The target is a 4'-phosphopantetheinyl transferase domain-containing protein from Propionibacteriaceae: MTLRGVGVDVVDLLRFRSLIDRRGQTLARRWFDTEELDQPGDRALNLARSFAVKEAVLKALRPSAVHHPRWREIVAVGDGTSMSVRLSGLVKREADAWGVRSICVTTAVRDQILIATAIAEVAQTSGTSPSSTGLS

The starting binder is a nanobody, numbered sequentially rather than by an antibody scheme: EVQLVESGGGLVQPGGSLRLSCAASGRTFSIYDMGWFRQAPGQEREFVALIDFDGDETDYSDSAKGRFTISRDNAKNTVYLQMNSLKPEDTGVYFCAAKRIGARPKYYWGQGTQVTVSS

This is the structural model for those sequences.
Amino acid sequence: MTLRGVGVDVVDLLRFRSLIDRRGQTLARRWFDTEELDQPGDRALNLARSFAVKEAVLKALRPSAVHHPRWREIVAVGDGTSMSVRLSGLVKREADAWGVRSICVTTAVRDQILIATAIAEVAQTSGTSPSSTGLS
Amino acid sequence: EVQLVESGGGLVQPGGSLRLSCAASGRTFSIYDMGWFRQAPGQEREFVALIDFDGDETDYSDSAKGRFTISRDNAKNTVYLQMNSLKPEDTGVYFCAAKRIGARPKYYWGQGTQVTVSS
Repeated sequence: MTLRGVGVDVVDLLRFRSLIDRRGQTLARRWFDTEELDQPGDRALNLARSFAVKEAVLKALRPSAVHHPRWREIVAVGDGTSMSVRLSGLVKREADAWGVRSICVTTAVRDQILIATAIAEVAQTSGTSPSSTGLS
Repeated sequence: EVQLVESGGGLVQPGGSLRLSCAASGRTFSIYDMGWFRQAPGQEREFVALIDFDGDETDYSDSAKGRFTISRDNAKNTVYLQMNSLKPEDTGVYFCAAKRIGARPKYYWGQGTQVTVSS
């Protein structure tokens, strides 16, 4: 197993709920896919979880600055400990160029703090190529 | 974290104009609310203007309303302050500030750019 990267993001749930209360419809349409918006349960918590996972995934992938992330190109849904992530567009093309084969994500909530982690793994190459060091 | 570098300050006569720029790097610019604050010698740093992360909402101090305009260009990771009808009381160091959305309130500050309004 070889890592492309690891990312962590932290969200203050009280502040995120306030943001959704004030700007929710506009932000939801700009940042989130219908699949993320339609998740059952606490909408603000679900969107905070999806947002934090998007940020953690971006940190793990480290796309170039020229390809500013398009938020809807990372779709993240799930109930915290079991999250699914789907990439599309430029984000997917960059991940594929690096050979990323899987992205594993989890979230946890404690005391109104949501933490998301992401691990991007690349396909392992057969690592038995001879090393030529000149052995003296 | 986000790093901020201000530019565009200088010496200008009363009634003149300046445009300040703040270049952001190091983090995703579009998840930060951005603002400008200023500090005259011997005074506390005071709020001037704020623009939200996507540019839809702005706020101004009473002294800035009608004279200053904050704007942002998320493609260039830059926030601007257009200052018109400058007065001697606008003199001070102007700081760019950033606050990440959905996070506990913590401003990240630039190093500041000097604005001097005098005849």

The target's site combines a hydrophobic helical patch (Leu19, Leu27, Trp31, Phe51), basic residues (Arg15, Arg23, Arg30) and a strand running from Asp9 to Asp12. The starting binder rests Phe53 and Ile101 on the patch, pairs acidic CDR2 residues with target Arg23 and Arg30, and meets the strand with CDR3. All structures and outcomes here are computed predictions, not laboratory measurements.

What does F53L do in CDR2? It is predicted to be damaging. Binder Phe53 lies against target Leu19, Leu27 and Trp31, and with leucine the binder cannot be placed reliably. The smaller side chain probably covers this patch less well than a ring.

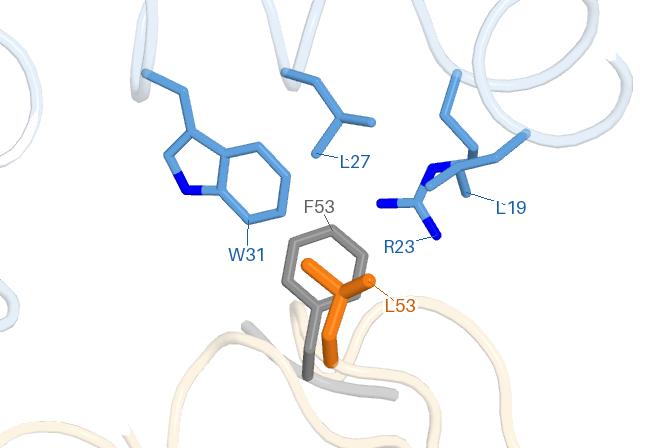
F53L is shown with the old side chain gray, the new one orange, and target Leu19, Arg23, Leu27 and Trp31 blue. Dashes in these pictures mark polar contacts in a single prediction; some don't hold up in repeat predictions, and the text doesn't count them.

How does P105E fare in CDR3? It is predicted to be harmless but no better, so it is not kept. Proline leans on target Arg15, whereas glutamate finds no lasting partner despite its complementary charge. Elsewhere, binder Arg100 gains a salt bridge to target Glu55, while binder Ile31 leaves target Phe51.

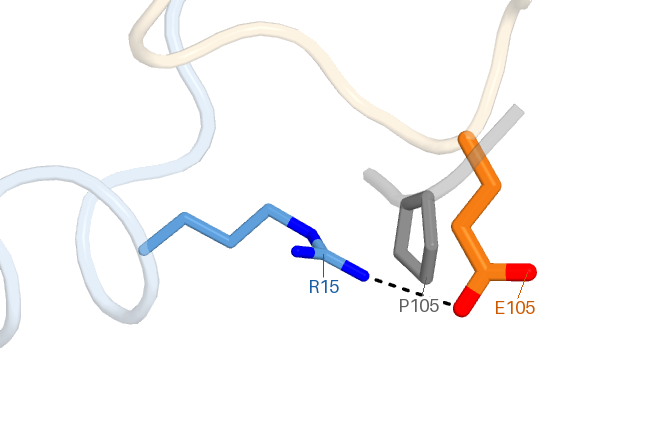
P105E appears beside target Arg15.

What about R104P, next door? Predicted binding is stronger, and this becomes the working design. Arginine only grazes target Asp12, Arg15 and Ile113, while proline settles against target Val10 and Asp12. Its compact ring may both fit the strand and steady the loop.

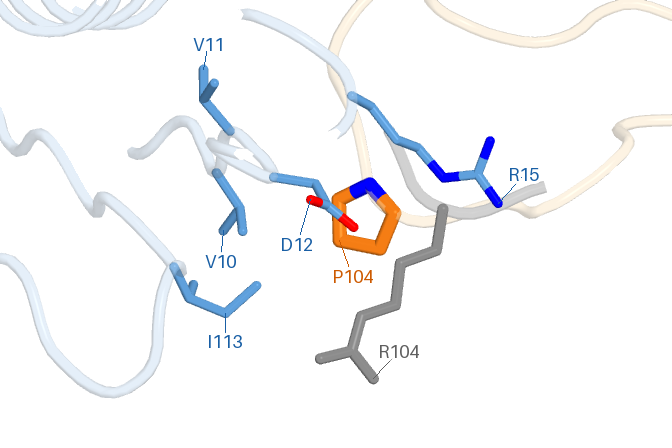
R104P is drawn with target Val10, Asp12, Arg15 and Ile113.

What follows from I101F in CDR3? The modelled interaction gets much weaker. Binder Ile101 touches target Leu19 in the working design, but phenylalanine leaves no dependable binding arrangement. The larger side chain may be hard to accommodate in this version of the loop.

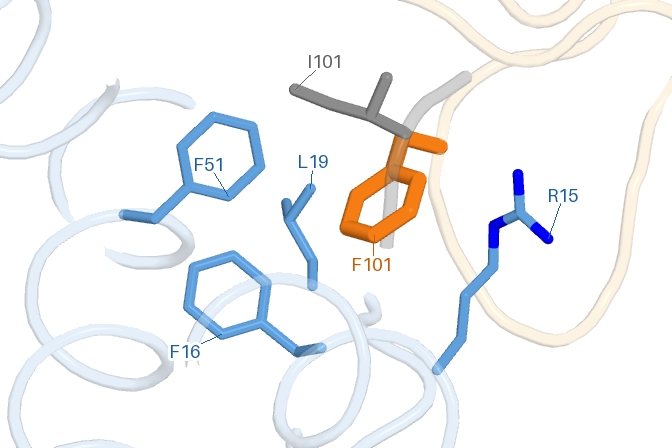
I101F is shown among target Arg15, Phe16, Leu19 and Phe51.

Does G26M in CDR1 change anything? It is predicted to be tolerated, with no clear gain, and glycine stays. Neither residue makes lasting contact with the target, although binder Thr28 picks up a hydrogen bond to target Glu55.

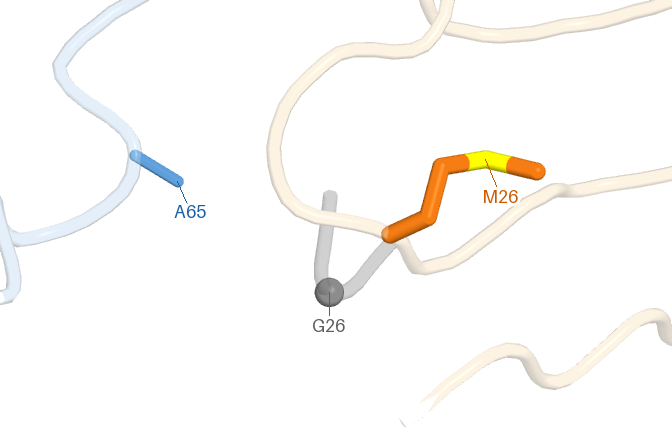
G26M appears with target Ala65.

How does the loop respond to P104G? This design is far inferior by the score. Without the proline that sits on target Val10 and Asp12, the binder's placement becomes uncertain. Glycine offers no side chain and frees the backbone, either of which could explain the loss.

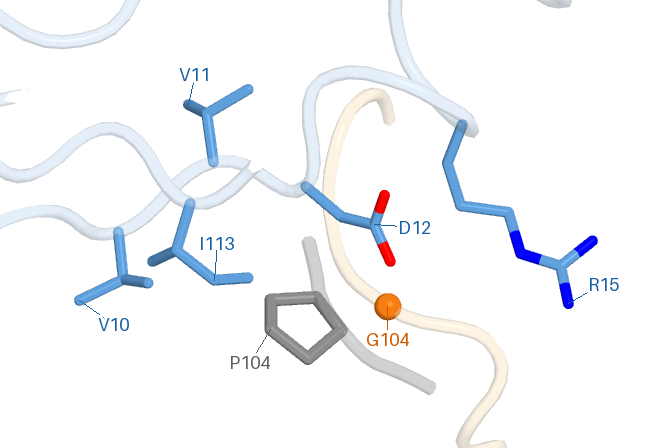
P104G is drawn near target Val10, Val11 and Asp12.

What happens when F53Y adds a hydroxyl to the CDR2 ring? Predicted binding is weaker. Phenylalanine here contacts target Leu19, Arg23, Leu27 and Trp31. Tyrosine adds a hydrogen bond to Arg23 but gives up Leu19, suggesting that the polar contact does not repay a poorer hydrophobic fit.

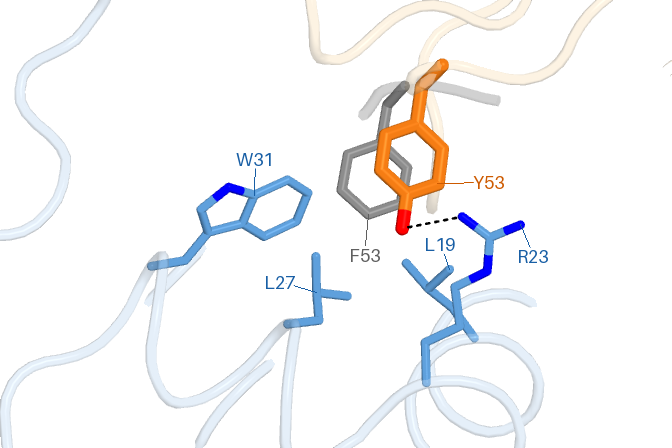
F53Y is shown against target Leu19, Arg23, Leu27 and Trp31.

What comes of T28D+E57Q+K99N+P105K, spread over all three CDRs? The combination is predicted to be advantageous and becomes the working design. In CDR1, Asp28 keeps threonine's contact with target Pro69 and hydrogen-bonds to target Trp71 instead of resting on it. In CDR2, Gln57 drops the salt bridge that glutamate makes at this stage with target Arg22.

In CDR3, Asn99 hydrogen-bonds to target Arg15 where lysine has no stable partner, while Lys105 only brushes that arginine, losing proline's packing. Binder Arg100 also gains a salt bridge to target Glu55, the binder's Ala103 backbone bonds to target Arg15, and binder Arg27 stops leaning on target Lys59. The new polar contacts may explain the gain, but no single substitution can be credited.

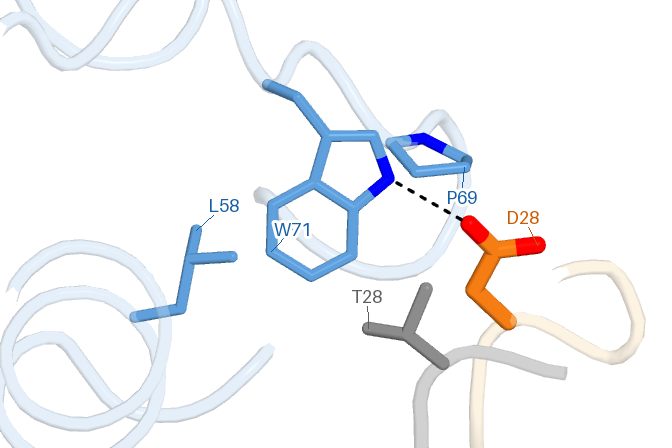
T28D appears with target Leu58, Pro69 and Trp71.

How does D56E+I101W+G102L+P104M compare? It is predicted to be very harmful, and no reliable complex emerges. In the working design, binder Asp56 touches target Arg23, Ile101 meets target Leu19 and Trp31, Gly102 bonds backbone to backbone with target Asp12, and Pro104 covers the strand. Added bulk may crowd CDR3, though the individual effects cannot be separated.

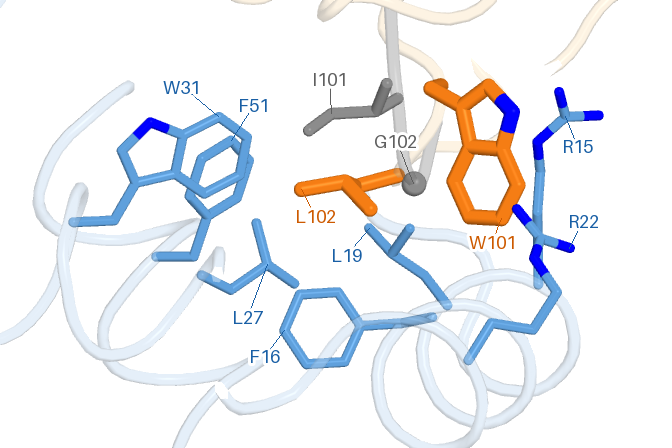
I101W+G102L is drawn with target Arg15, Phe16, Leu19, Trp31 and Phe51.

What does R100Y do in CDR3? Predicted binding is much weaker. Binder Arg100 forms salt bridges with target Asp9 and Glu55, hydrogen-bonds to the target's Val10 backbone and lies against its Phe51, albeit near the like-charged Lys59. Tyrosine cannot supply those salt bridges, which may be why the binder finds no settled position.

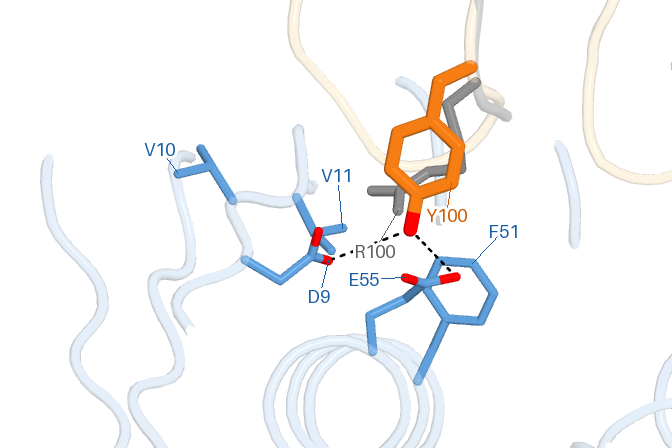
R100Y is shown with target Asp9, Val10, Phe51 and Glu55.

And R100H? This is also far inferior by the score, with no trustworthy placement. Histidine is shorter than arginine and mostly neutral, so it probably cannot link target Asp9 and Glu55.

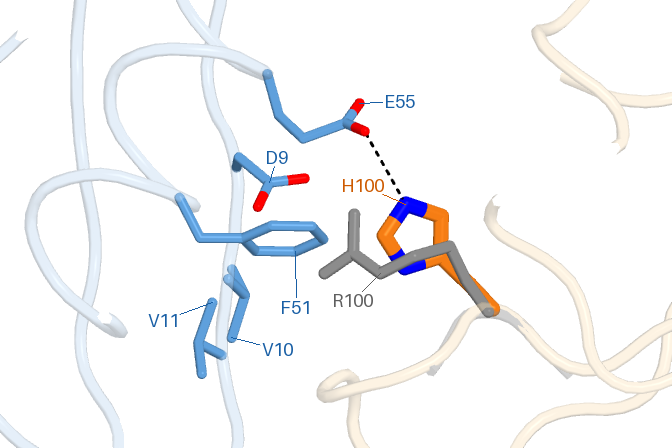
R100H appears among target Asp9, Val10, Phe51 and Glu55.

What is the effect of P104K? The modelled interaction gets weaker. Lysine keeps proline's contact with target Asp12, without forming a salt bridge, and loses target Val10. Together with arginine and glycine at this position, it suggests that proline's shape and rigidity matter more than charge.

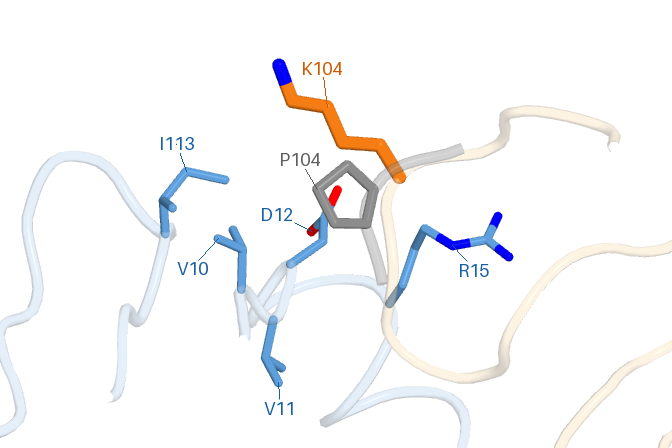
P104K is drawn beside target Val10, Val11 and Asp12.

How does I101F fare in the present working design? This time it is predicted to be helpful, and it is carried forward. Phenylalanine retains isoleucine's contacts with target Leu19 and Trp31 and also reaches target Phe51. Binder Ser30 gains a hydrogen bond to target Arg30, and target Lys59 now touches binder Arg27 and is no longer close to binder Arg100. Since the same substitution is very damaging before T28D+E57Q+K99N+P105K, that set may seat the loop so that the ring fits.

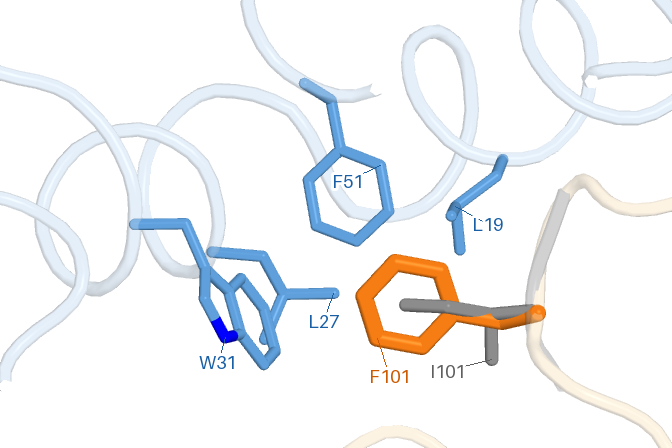
I101F is shown against target Leu19, Leu27, Trp31 and Phe51.

What results from D33E+D54Y+F101Y+K105L? The set is predicted to be severely damaging, leaving the binder's position unresolved. Binder Asp33 and Lys105 have little or no target contact to lose. However, D54Y removes a charge paired with target Arg23, and F101Y brings a hydroxyl to the hydrophobic patch. Both are plausible causes, but neither is tested alone.

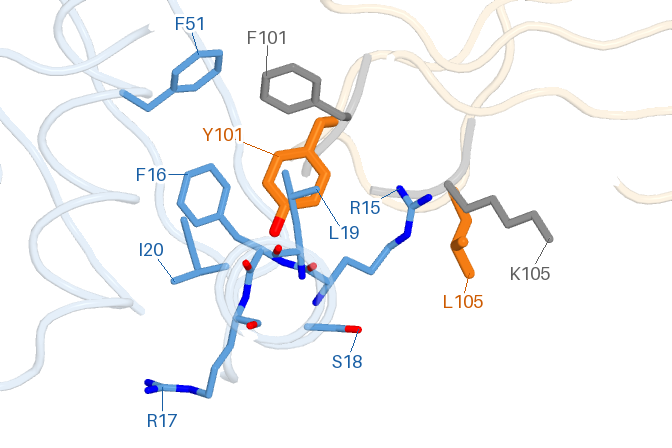
F101Y+K105L, laid onto the earlier design's pose, appears with target Arg15, Phe16, Leu19 and Phe51.

What does D56E do by itself in CDR2? Predicted binding is about the same, so aspartate stays. Either acid lies against target Arg23 and forms a salt bridge with it, so the extra length seems unimportant.

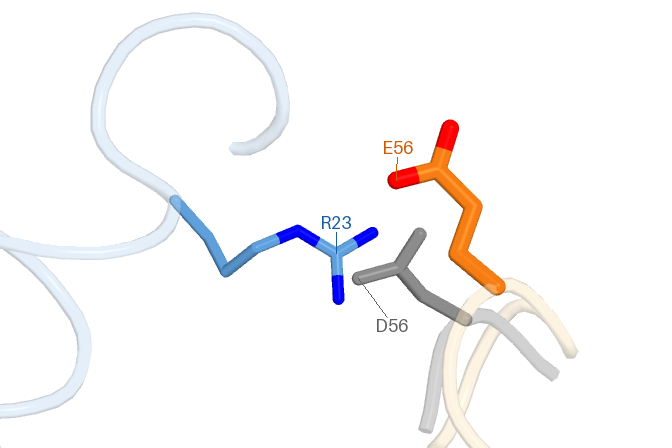
D56E is drawn beside target Arg23.

How does the polar substitution R100Q perform? The modelled interaction gets far weaker. Arginine's network shrinks to a hydrogen bond with target Asp9, and binder Phe53 loses touch with target Leu27. A neutral amide seems a poor match for the target's acids here.

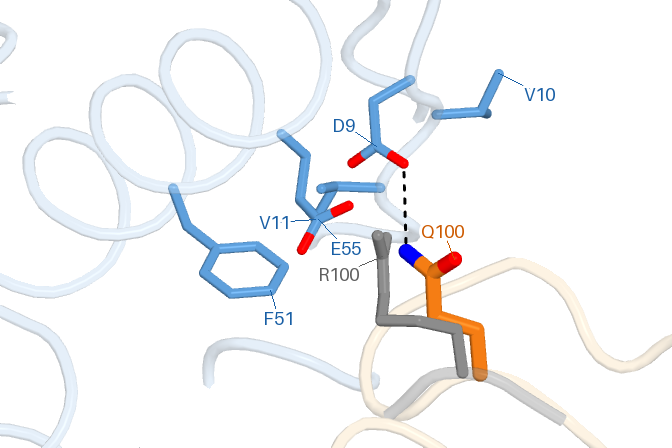
R100Q is shown with target Asp9, Val10, Phe51 and Glu55.

What if R100K keeps the positive charge? It is predicted to be very harmful. Lysine preserves the salt bridges to target Asp9 and Glu55, but loses the target's Val10 backbone and Phe51 and sits near its positive Lys59. Charge alone appears insufficient: arginine's flat guanidinium group probably supplies bonding and packing that lysine cannot.

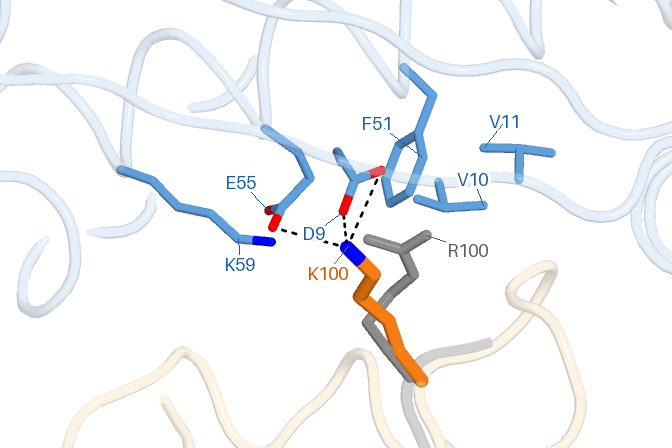
R100K appears with target Asp9, Val10, Phe51, Glu55 and Lys59.

The best design overall carries T28D+E57Q+K99N+I101F+R104P+P105K, has a confidently modelled interface, and is far superior to the start by the score: EVQLVESGGGLVQPGGSLRLSCAASGRDFSIYDMGWFRQAPGQEREFVALIDFDGDQTDYSDSAKGRFTISRDNAKNTVYLQMNSLKPEDTGVYFCAANRFGAPKKYYWGQGTQVTVSS

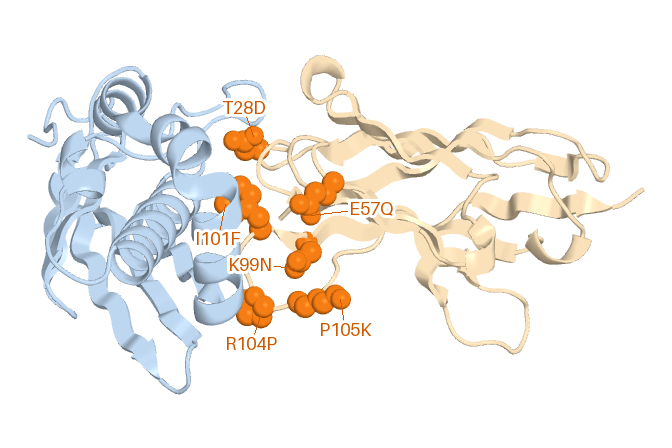
The final complex shows the target in pale blue, the binder in pale orange, and side chains that differ from the start as orange spheres.

For this target, the predictions favor a binder anchored by Arg100, which joins target Asp9, Glu55, Phe51 and the Val10 backbone. They favor phenylalanine at binder positions 53 and 101 on the hydrophobic patch, although the benefit at 101 depends on the rest of the sequence. Along the target's strand, they favor binder Pro104, with Gly102 supplying a backbone hydrogen bond.

Around this core, acids at binder positions 52, 54 and 56 pair with target Arg23, and either aspartate or glutamate serves at 56. Binder Asp28 and Asn99 hydrogen-bond to target Trp71 and Arg15 respectively, but are supported only as part of a group. The predictions argue against replacing binder Arg100, even with lysine, against leucine or tyrosine at 53, against flexible residues at 104, and against enlarging several CDR3 residues at once.